# Helical minibinder variants against a Xanthomonadales cysteine hydrolase

A helical arginine, within reach of several acidic and basic binder side chains, was the most distinctive residue of the site studied here. It belonged to a cysteine hydrolase from Xanthomonadales, and the design facing it was a 63-residue minibinder with two helices. All structures and binding outcomes below were predicted by a model, and none was measured in an assay.

Target sequence: MRHRSAARSRSRRSALLIIDMINRFDFPGGRDLARHAQAIAANVLRLREAHARKGWPVVYCNDNFGRWRSDFRTVVDACARSGDGAEVVGLLRPGAGDYFILKPKHSAFYATALDLLLRSLRVRRVVLCGIAGDSCVHATALDAHVRDYEVEIASDATASITTVRNRRSLATLAAAGVARVATAATLVRR

Starting binder sequence: GLGLKSEEEAKQALIEALDIYMKALNASDDPGSPDYLTEAEMKALEALIVQIQKEYREFKAAS

Computed backbone of the complex, before any changes:
């Protein structure tokens, strides 16, 4: 039985938002982004496993790729079967205890149940990782911030088509006080 | 300052500025894009975003 005083850390508790890592990368710039996604995948897994060990929520926030008739299992299966993202799916395949949100636009909050889900889980802090740091991660960080979530972004578990765009996006979010930016190693020690 | 009169106005200004910034960053390799901003414009927008956040934080602290 877990020791209640040592395990009580609701103020430290976060939801991990894994953004768009389940992907085929079949768009312009997709090969470069896939290479960068492969490079960060181990750090995404580190964050995921740390959250799972603590009993903290893991939420896959994934683009529906314009396919309004799709569901998350269909997206996962398609990306696992072929395309430049199959290796990443092999490492990061969602487990039975993971939550998922299909999103039609950049932000995981836009026109989705994400805010309702996070409120029901009593989470006031989100850790963002995935792709792209200069698009979906950026938009999601902003939307979380204005909904009064504490936002952290794992710098070495995010990627964009270029490292310059990724670094600049994260630096601006940090300078604007939208998010705290830190490495996955720092964030798992929370 | 920026003429912002409330937390809600500051929040909306922050949302709009960071959205413009995100689009400009995504368009940085395409000067023909309607979203494209020059480096000088990007730096000015970065400075503006910092100022909007400062005012947003001040309104939130006052509530």
């Amino acid at each position: 039985m877990r020791h209640r005083s040592a395990a009580r850390s609701r103020s430290r508790r976060s939801a991990l938002l894994i953004i768009d890592m389940i992907n085929r990368f079949d768009f312009p710039g997709g090969r470069d982004l896939a290479r960068h996604a492969q490079a960060i995948a181990a750090n995404v897994l580190r964050l995921r496993e740390a959250h799972a060990r603590k009993g903290w929520p893991v939420v896959y926030c994934n683009d529906n790729f314009g396919r309004w008739r799709s569901d998350f299992r269909t997206v996962v299966d398609a990306c696992a079967r072929s395309g430049d993202g199959a290796e990443v799916v092999g490492l990061l395949r969602p487990g039975a205890g993971d939550y998922f949100i299909l999103k039609p636009k950049h932000s995981a909050f836009y026109a989705t149940a994400l805010d309702l889900l996070l409120r029901s889980l009593r989470v006031r802090r989100v850790v963002l990782c995935g792709i792209a740091g200069d698009s979906c991660v950026h938009a999601t960080a902003l939307d979380a911030h204005v909904r009064d979530y504490e936002v952290e972004i794992a710098s070495d578990a995010t990627a964009s088509i270029t490292t310059v765009r990724n670094r600049r996006s994260l630096a601006t979010l940090a300078a604007a006080g939208v998010a705290r930016v830190a490495t996955a190693a720092t964030l798992v020690r929370r | 300052g920026l003429g912002l009169k409330s937390e809600e106005e500051a929040k909306q200004a922050l949302i709009e500025a960071l959205d413009i910034y995100m689009k400009a960053l995504n368009a940085s390799d395409d000067p023909g894009s309607p979203d494209y901003l020059t480096e000088a414009e990007m730096k000015a927008l970065e400075a503006l975003i910092v100022q909007i956040q400062k005012e947003y934080r001040e309104f939130k602290a006052a509530s």

The arginine, target Arg168, formed salt bridges with Glu39 and Glu46 of the binder's second helix and lay close to the like charge of binder Lys43. The first helix covered target His138, Leu142 and Val146, while the far end of the second reached target Ala175, Ala176 and Asp148. Each variant was built from, and compared with, the incumbent, meaning the leading design at that point. All mutations were in the binder.

## 1. Ile15Met/Leu25Glu

Both mutations fell in the first helix, where Ile15 rested against target Leu142 and Val146, and Leu25 against target Asp134, Arg165, Arg168 and Ser169. Predicted affinity fell sharply, and the variant could not be placed reliably on the target. A carboxylate at position 25 may have been repelled by Asp134 despite the nearby arginines, but the methionine could also have contributed.

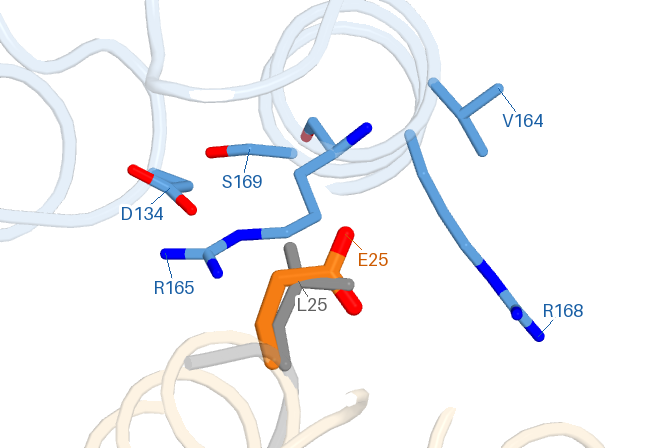
Leu25Glu overlaid on the earlier pose, with the old side chain in gray, the new in orange, and target Asp134, Val164, Arg165, Arg168 and Ser169 in blue. Only one of the repeated predictions is pictured each time, with dashes for its possible hydrogen bonds; a bond that most other predictions lack is treated as absent in the text.

## 2. Leu18Ile

Leu18, in the first helix, touched target Leu142 and made a backbone hydrogen bond to target His138. Its isomer was predicted to bind far worse, with no dependable pose. Isoleucine branches closer to the backbone and suits a helix less well, so this position probably depended on shape as well as hydrophobicity.

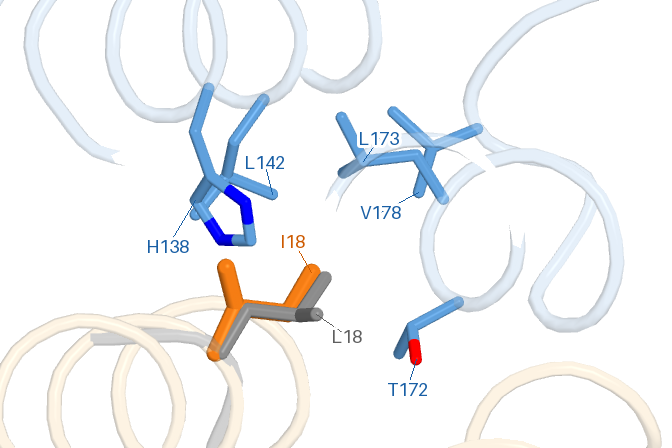
Leu18Ile overlaid on the earlier pose, near target His138, Leu142, Thr172, Leu173 and Val178.

## 3. Leu4Ile/Asn26Gln

Leu4 lay in a loop without lasting target contact, whereas Asn26, in the first helix, hydrogen-bonded to the backbone of target Asp134. Predicted affinity was essentially unchanged, and the incumbent stayed. Ile4 remained off the interface and Gln26 kept the hydrogen bond, suggesting room for a longer amide.

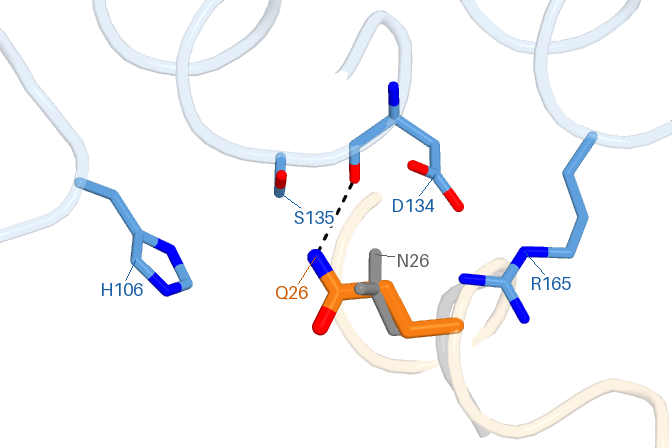
Asn26Gln beside target His106, Asp134, Ser135 and Arg165.

## 4. Met22Arg/Glu46Pro

Met22, in the first helix, nestled against target His106, Ser135 and His138, and Glu46 paired with target Arg168. The variant came out far behind in the prediction, and its position on the target was uncertain. Either mutation could explain this: arginine brought charge into a close-fitting spot, while proline removed a salt bridge and probably distorted the second helix.

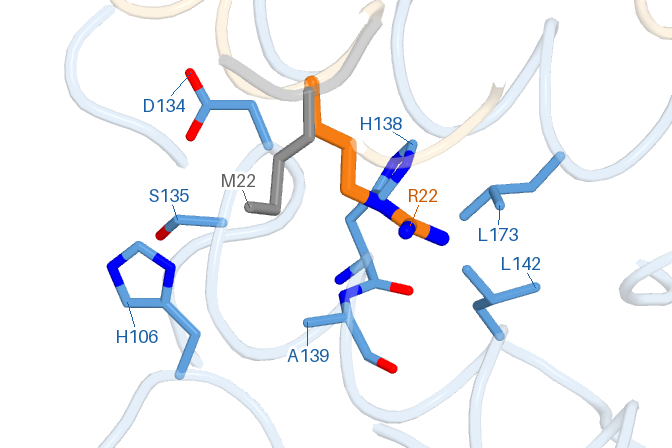
Met22Arg overlaid on the earlier pose, among target residues including His106, Ser135 and His138.

## 5. Leu25Pro/Glu46Met

These mutations replaced the leucine lying between target Asp134 and Arg168 and a glutamate paired with that arginine. The variant badly underperformed in silico and yielded no trustworthy complex. Proline lacks the amide hydrogen a helix needs, and methionine cannot form a salt bridge; both were plausible causes.

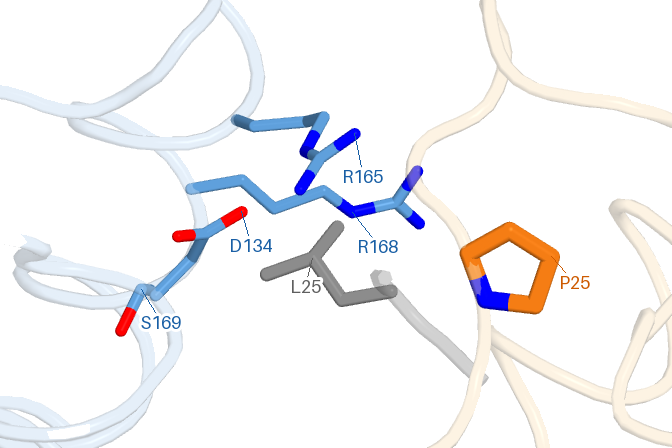
Leu25Pro overlaid on the earlier pose, beside target Asp134, Arg165, Arg168 and Ser169.

## 6. Glu46Asp/Gln53Lys

Both positions lay in the second helix. Glu46 engaged target Arg168, while Gln53 touched target Ala176 and Gly177 and hydrogen-bonded to the Ala176 backbone. Predicted affinity was much lower, and no binding mode emerged with confidence. Aspartate may have been too short to reach the arginine, or lysine poorly suited to the small residues opposite it.

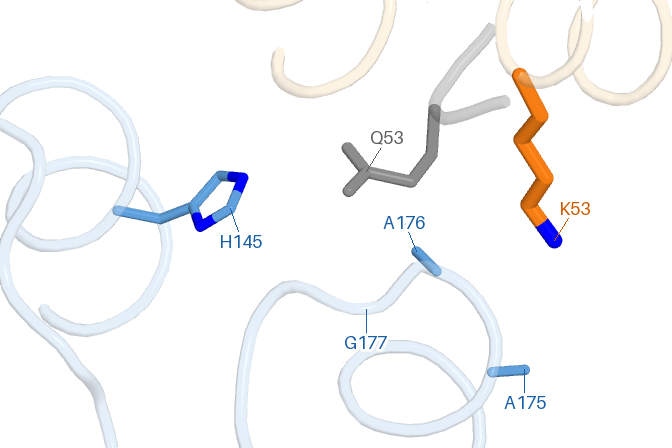
Gln53Lys near target His145, Ala175, Ala176 and Gly177.

## 7. Glu16Lys/Ser28Met

Glu16, in the first helix, had no regular partner on the target, and Ser28, in the loop between the helices, only grazed target Arg165. Predicted affinity rose, and the variant became the incumbent.

Lys16 stayed clear of the target, while Met28 brushed Val164, Arg165 and Arg168. Binder Asn26 gained a further hydrogen bond to Asp134, Met42 met Arg168 and Val50 met Ala176, although Leu25 lost its packing against Arg165. Methionine may have covered the nonpolar stems of the arginines, but its effect could not be separated from the charge reversal at position 16.

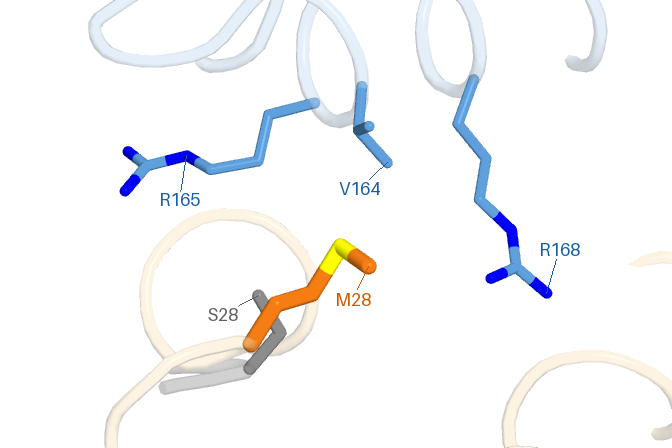
Ser28Met beside target Val164, Arg165 and Arg168.

## 8. Met28Ser/Val50Phe

Met28 lightly touched target Val164, Arg165 and Arg168, and Val50, in the second helix, sat against target Ala175 and Ala176. The variant was predicted to bind much worse and could not be positioned with certainty. Because the starting design had accommodated Ser28, crowding of the alanines by phenylalanine seemed the likelier cause, although it was not tested alone.

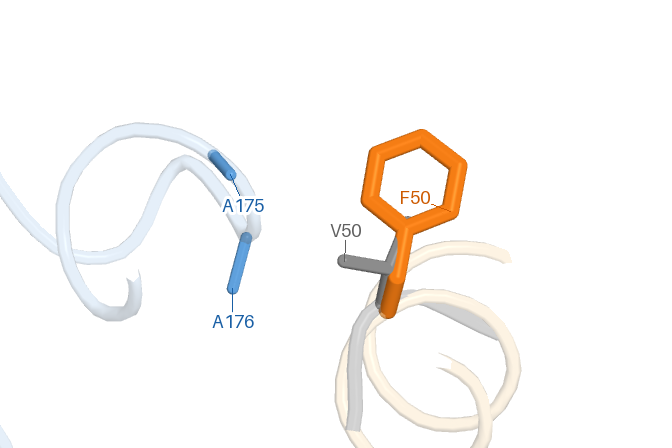
Val50Phe overlaid on the earlier pose, facing target Ala175 and Ala176.

## 9. Met28Trp

Here only the loop methionine, which skimmed target Val164 and both arginines, was replaced. Predicted affinity dropped steeply. Trp28 did lie against Arg165, so the contacts offered little explanation; a large, rigid ring may have fitted the loop less well than serine or methionine.

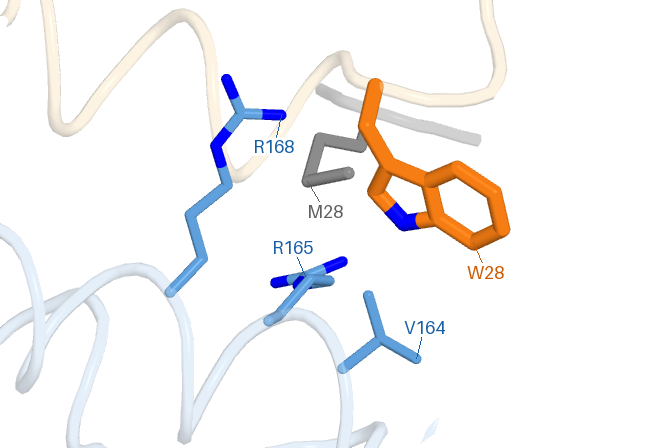
Met28Trp beside target Val164, Arg165 and Arg168.

## 10. Ile15Ala

Ile15 linked the first helix to the hydrophobic pair of target Leu142 and Val146. With alanine there, the design came out behind in the prediction. Ala15 scarcely reached Leu142 and missed Val146, and binder Asn26 lost a hydrogen bond to Asp134. A methyl group was probably too small to cover this nonpolar patch.

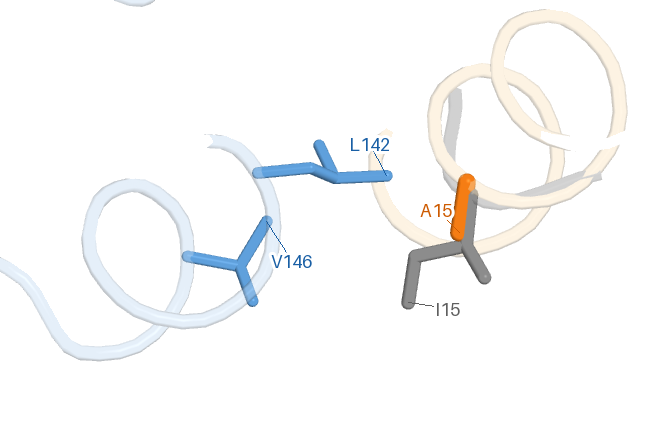
Ile15Ala facing target Leu142 and Val146.

## 11. Gln53Ala

In the incumbent, Gln53 touched target His145 and Ala176 and hydrogen-bonded to the histidine. The alanine variant outperformed it in silico and was carried forward. Ala53 kept the Ala176 contact, and binder Arg57 gained a hydrogen bond to that residue's backbone, while Val50 lost touch with it. A small, helix-favoring side chain may have let the second helix settle closer, outweighing the lost bond to His145.

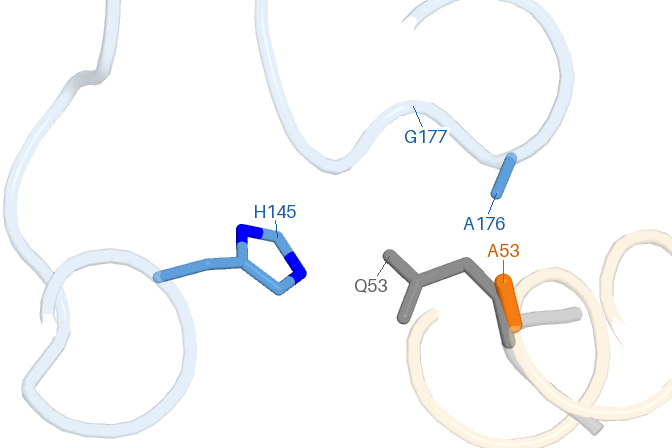
Gln53Ala near target His145, Ala176 and Gly177.

## 12. Leu14Lys/Leu18Phe

These leucines, a turn apart in the first helix, both touched target Leu142, and the Leu18 backbone bonded to target His138. Predicted affinity was far lower for the double mutant.

Lys14 hydrogen-bonded to His145, and Phe18 reached His138, Leu142, Leu173, Ala176 and Val178, but binder Ile15 lost contact with Leu142. Wider contact thus did not mean better predicted binding. The ring may have displaced the helix, or the lysine may have been costly beside a nonpolar patch.

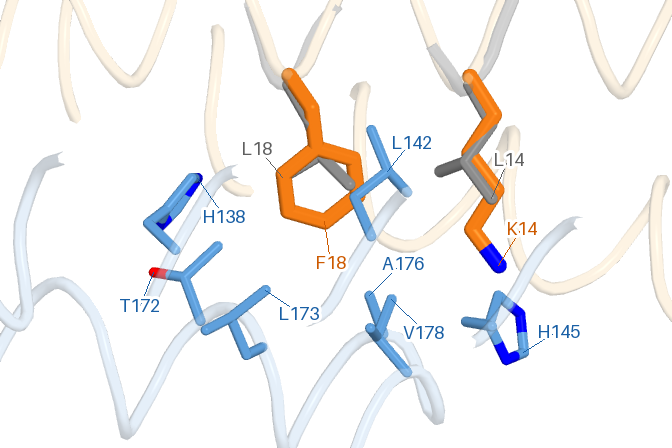
Leu14Lys/Leu18Phe among target His138, Leu142, His145, Thr172, Leu173, Ala176 and Val178.

## 13. Glu46Lys

This mutation reversed the charge of a second-helix residue paired with target Arg168. The variant underperformed severely in silico, leaving no credible pose. Attraction had presumably become repulsion. Variants 4, 5 and 6 also fitted a need for glutamate here, though each had carried another mutation.

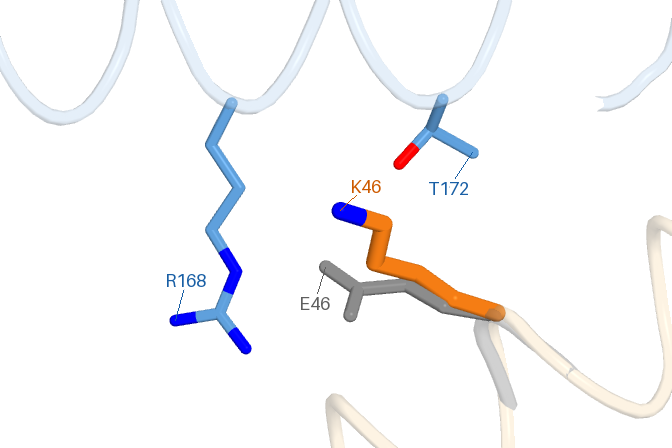
Glu46Lys overlaid on the earlier pose, beside target Arg168 and Thr172.

## 14. Asp19Asn

Asp19, in the first helix, made no persistent contact with the target. Its amide counterpart was predicted to bind about equally well and was not retained. Asn19 grazed target Leu142, while binder Leu14 slipped away from that residue. The charge at this peripheral position appeared to matter little.

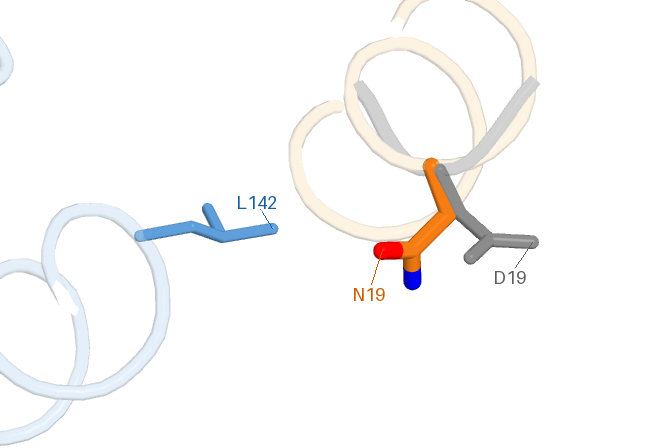
Asp19Asn near target Leu142.

## 15. Tyr21Phe

Tyr21, in the first helix, lay against target His138 and Thr172 and hydrogen-bonded to the threonine. Removing its hydroxyl left predicted affinity about level, so the tyrosine stayed. Phe21 touched both residues and also Arg168, suggesting that the hydrogen bond was dispensable or that the added contact offset its loss.

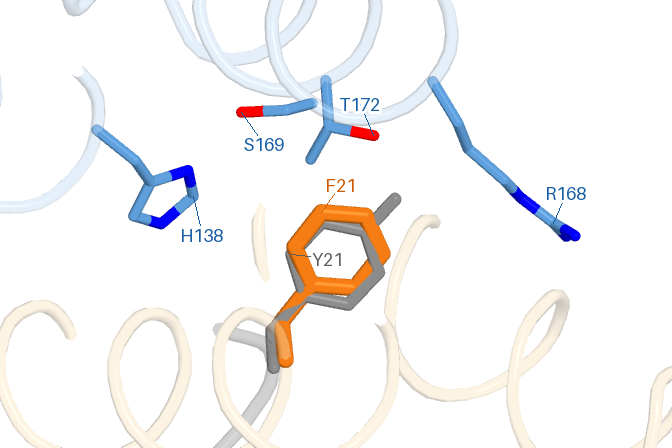
Tyr21Phe among target His138, Arg168, Ser169 and Thr172.

## 16. Tyr21His

The same tyrosine, spanning target His138 and Thr172, was exchanged for a smaller, polar ring. This variant came out ahead in the prediction and replaced the incumbent.

His21 touched both residues and hydrogen-bonded to His138. Binder Leu18 traded its backbone bond to His138 for packing against it, Met28 settled onto Arg165, and Glu46 gained a hydrogen bond to Thr172. Since phenylalanine had made little difference, the gain probably reflected the imidazole's compact size or its bond to His138, rather than loss of the hydroxyl alone.

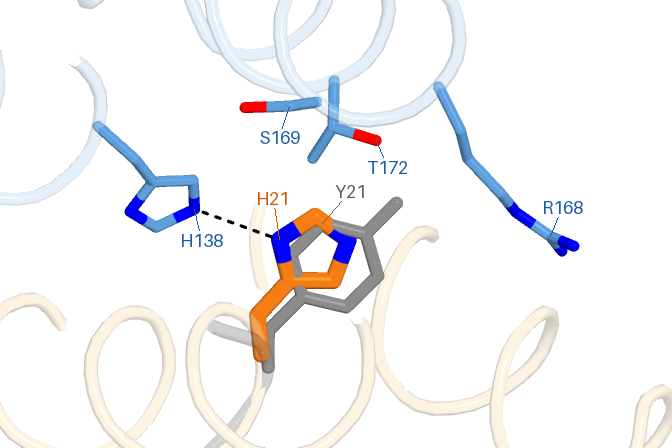
Tyr21His among target His138, Arg168, Ser169 and Thr172.

## 17. Asn26Tyr

Asn26 now hydrogen-bonded to both the backbone and the side chain of target Asp134. Predicted affinity hardly moved with tyrosine, and the incumbent was kept. Tyr26 made only glancing contact with Asp134 and Arg165. The lost bonds apparently contributed little, perhaps because water competes for such partners at the edge of an interface.

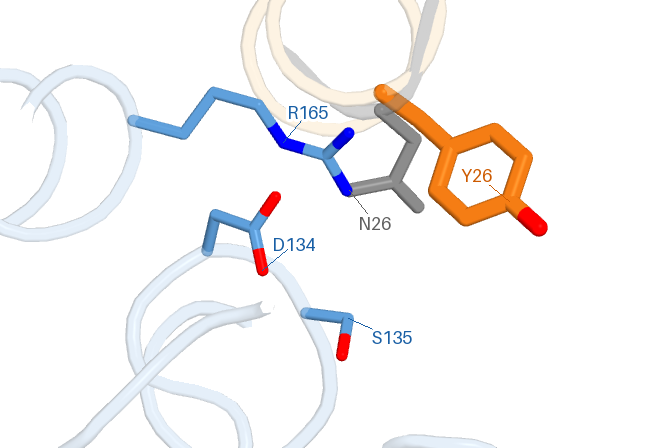
Asn26Tyr near target Asp134, Ser135 and Arg165.

## 18. Gln51Glu

Gln51, in the second helix, did not consistently touch the target. The glutamate variant drew roughly level in the prediction and was not adopted. Glu51 also remained out of contact, which probably made the added charge unimportant.

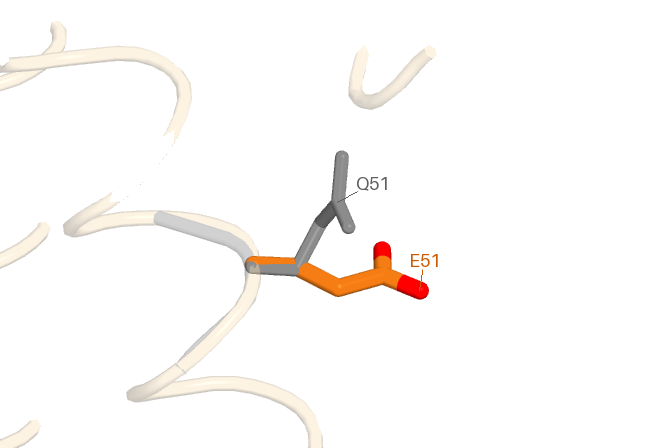
Gln51Glu, with no target residue close enough to be drawn.

## The resulting design and the preferences of the site

The best design overall was variant 16, carrying Glu16Lys/Tyr21His/Ser28Met/Gln53Ala. It was predicted to bind far better than the starting design, with a confidently modelled interface.

Final binder sequence: GLGLKSEEEAKQALIKALDIHMKALNAMDDPGSPDYLTEAEMKALEALIVQIAKEYREFKAAS

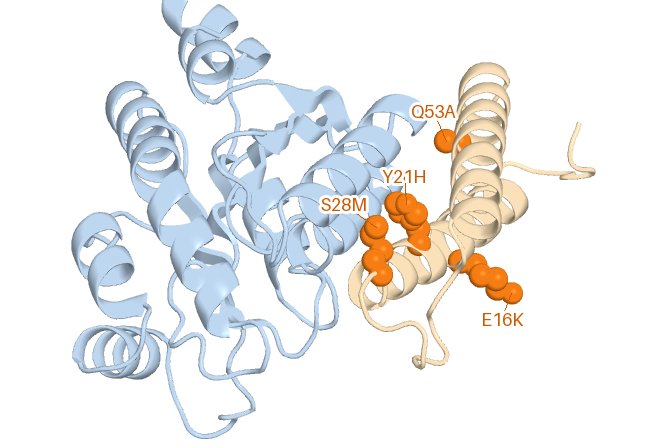
The final complex, with the target in pale blue, the binder in pale orange and side chains that differ from the start as orange spheres.

Along the binder's first helix, the predictions favored well-fitted nonpolar side chains over target His138 and Leu142: leucine rather than isoleucine at position 18, and isoleucine rather than alanine at 15. At position 21 they preferred histidine, which bonded to target His138. Binder Leu14, Met22 and Leu25 also lined this face, and charged replacements fared poorly, though only in double mutants.

On the second helix, the predictions favored Glu46, bridging target Arg168 and Thr172, and small side chains opposite the target's alanines, clearly for Ala53 and tentatively for Val50. Binder Glu39 and Lys60 formed salt bridges with target Arg168 and Asp148, but were never varied. Methionine at loop position 28 was favored in combination with Lys16, while positions 4, 19, 26 and 51 tolerated the mutations tried. The predictions argued against positive charge at 46 and tryptophan at 28 and, less conclusively, against helical prolines and phenylalanine at 18 or 50.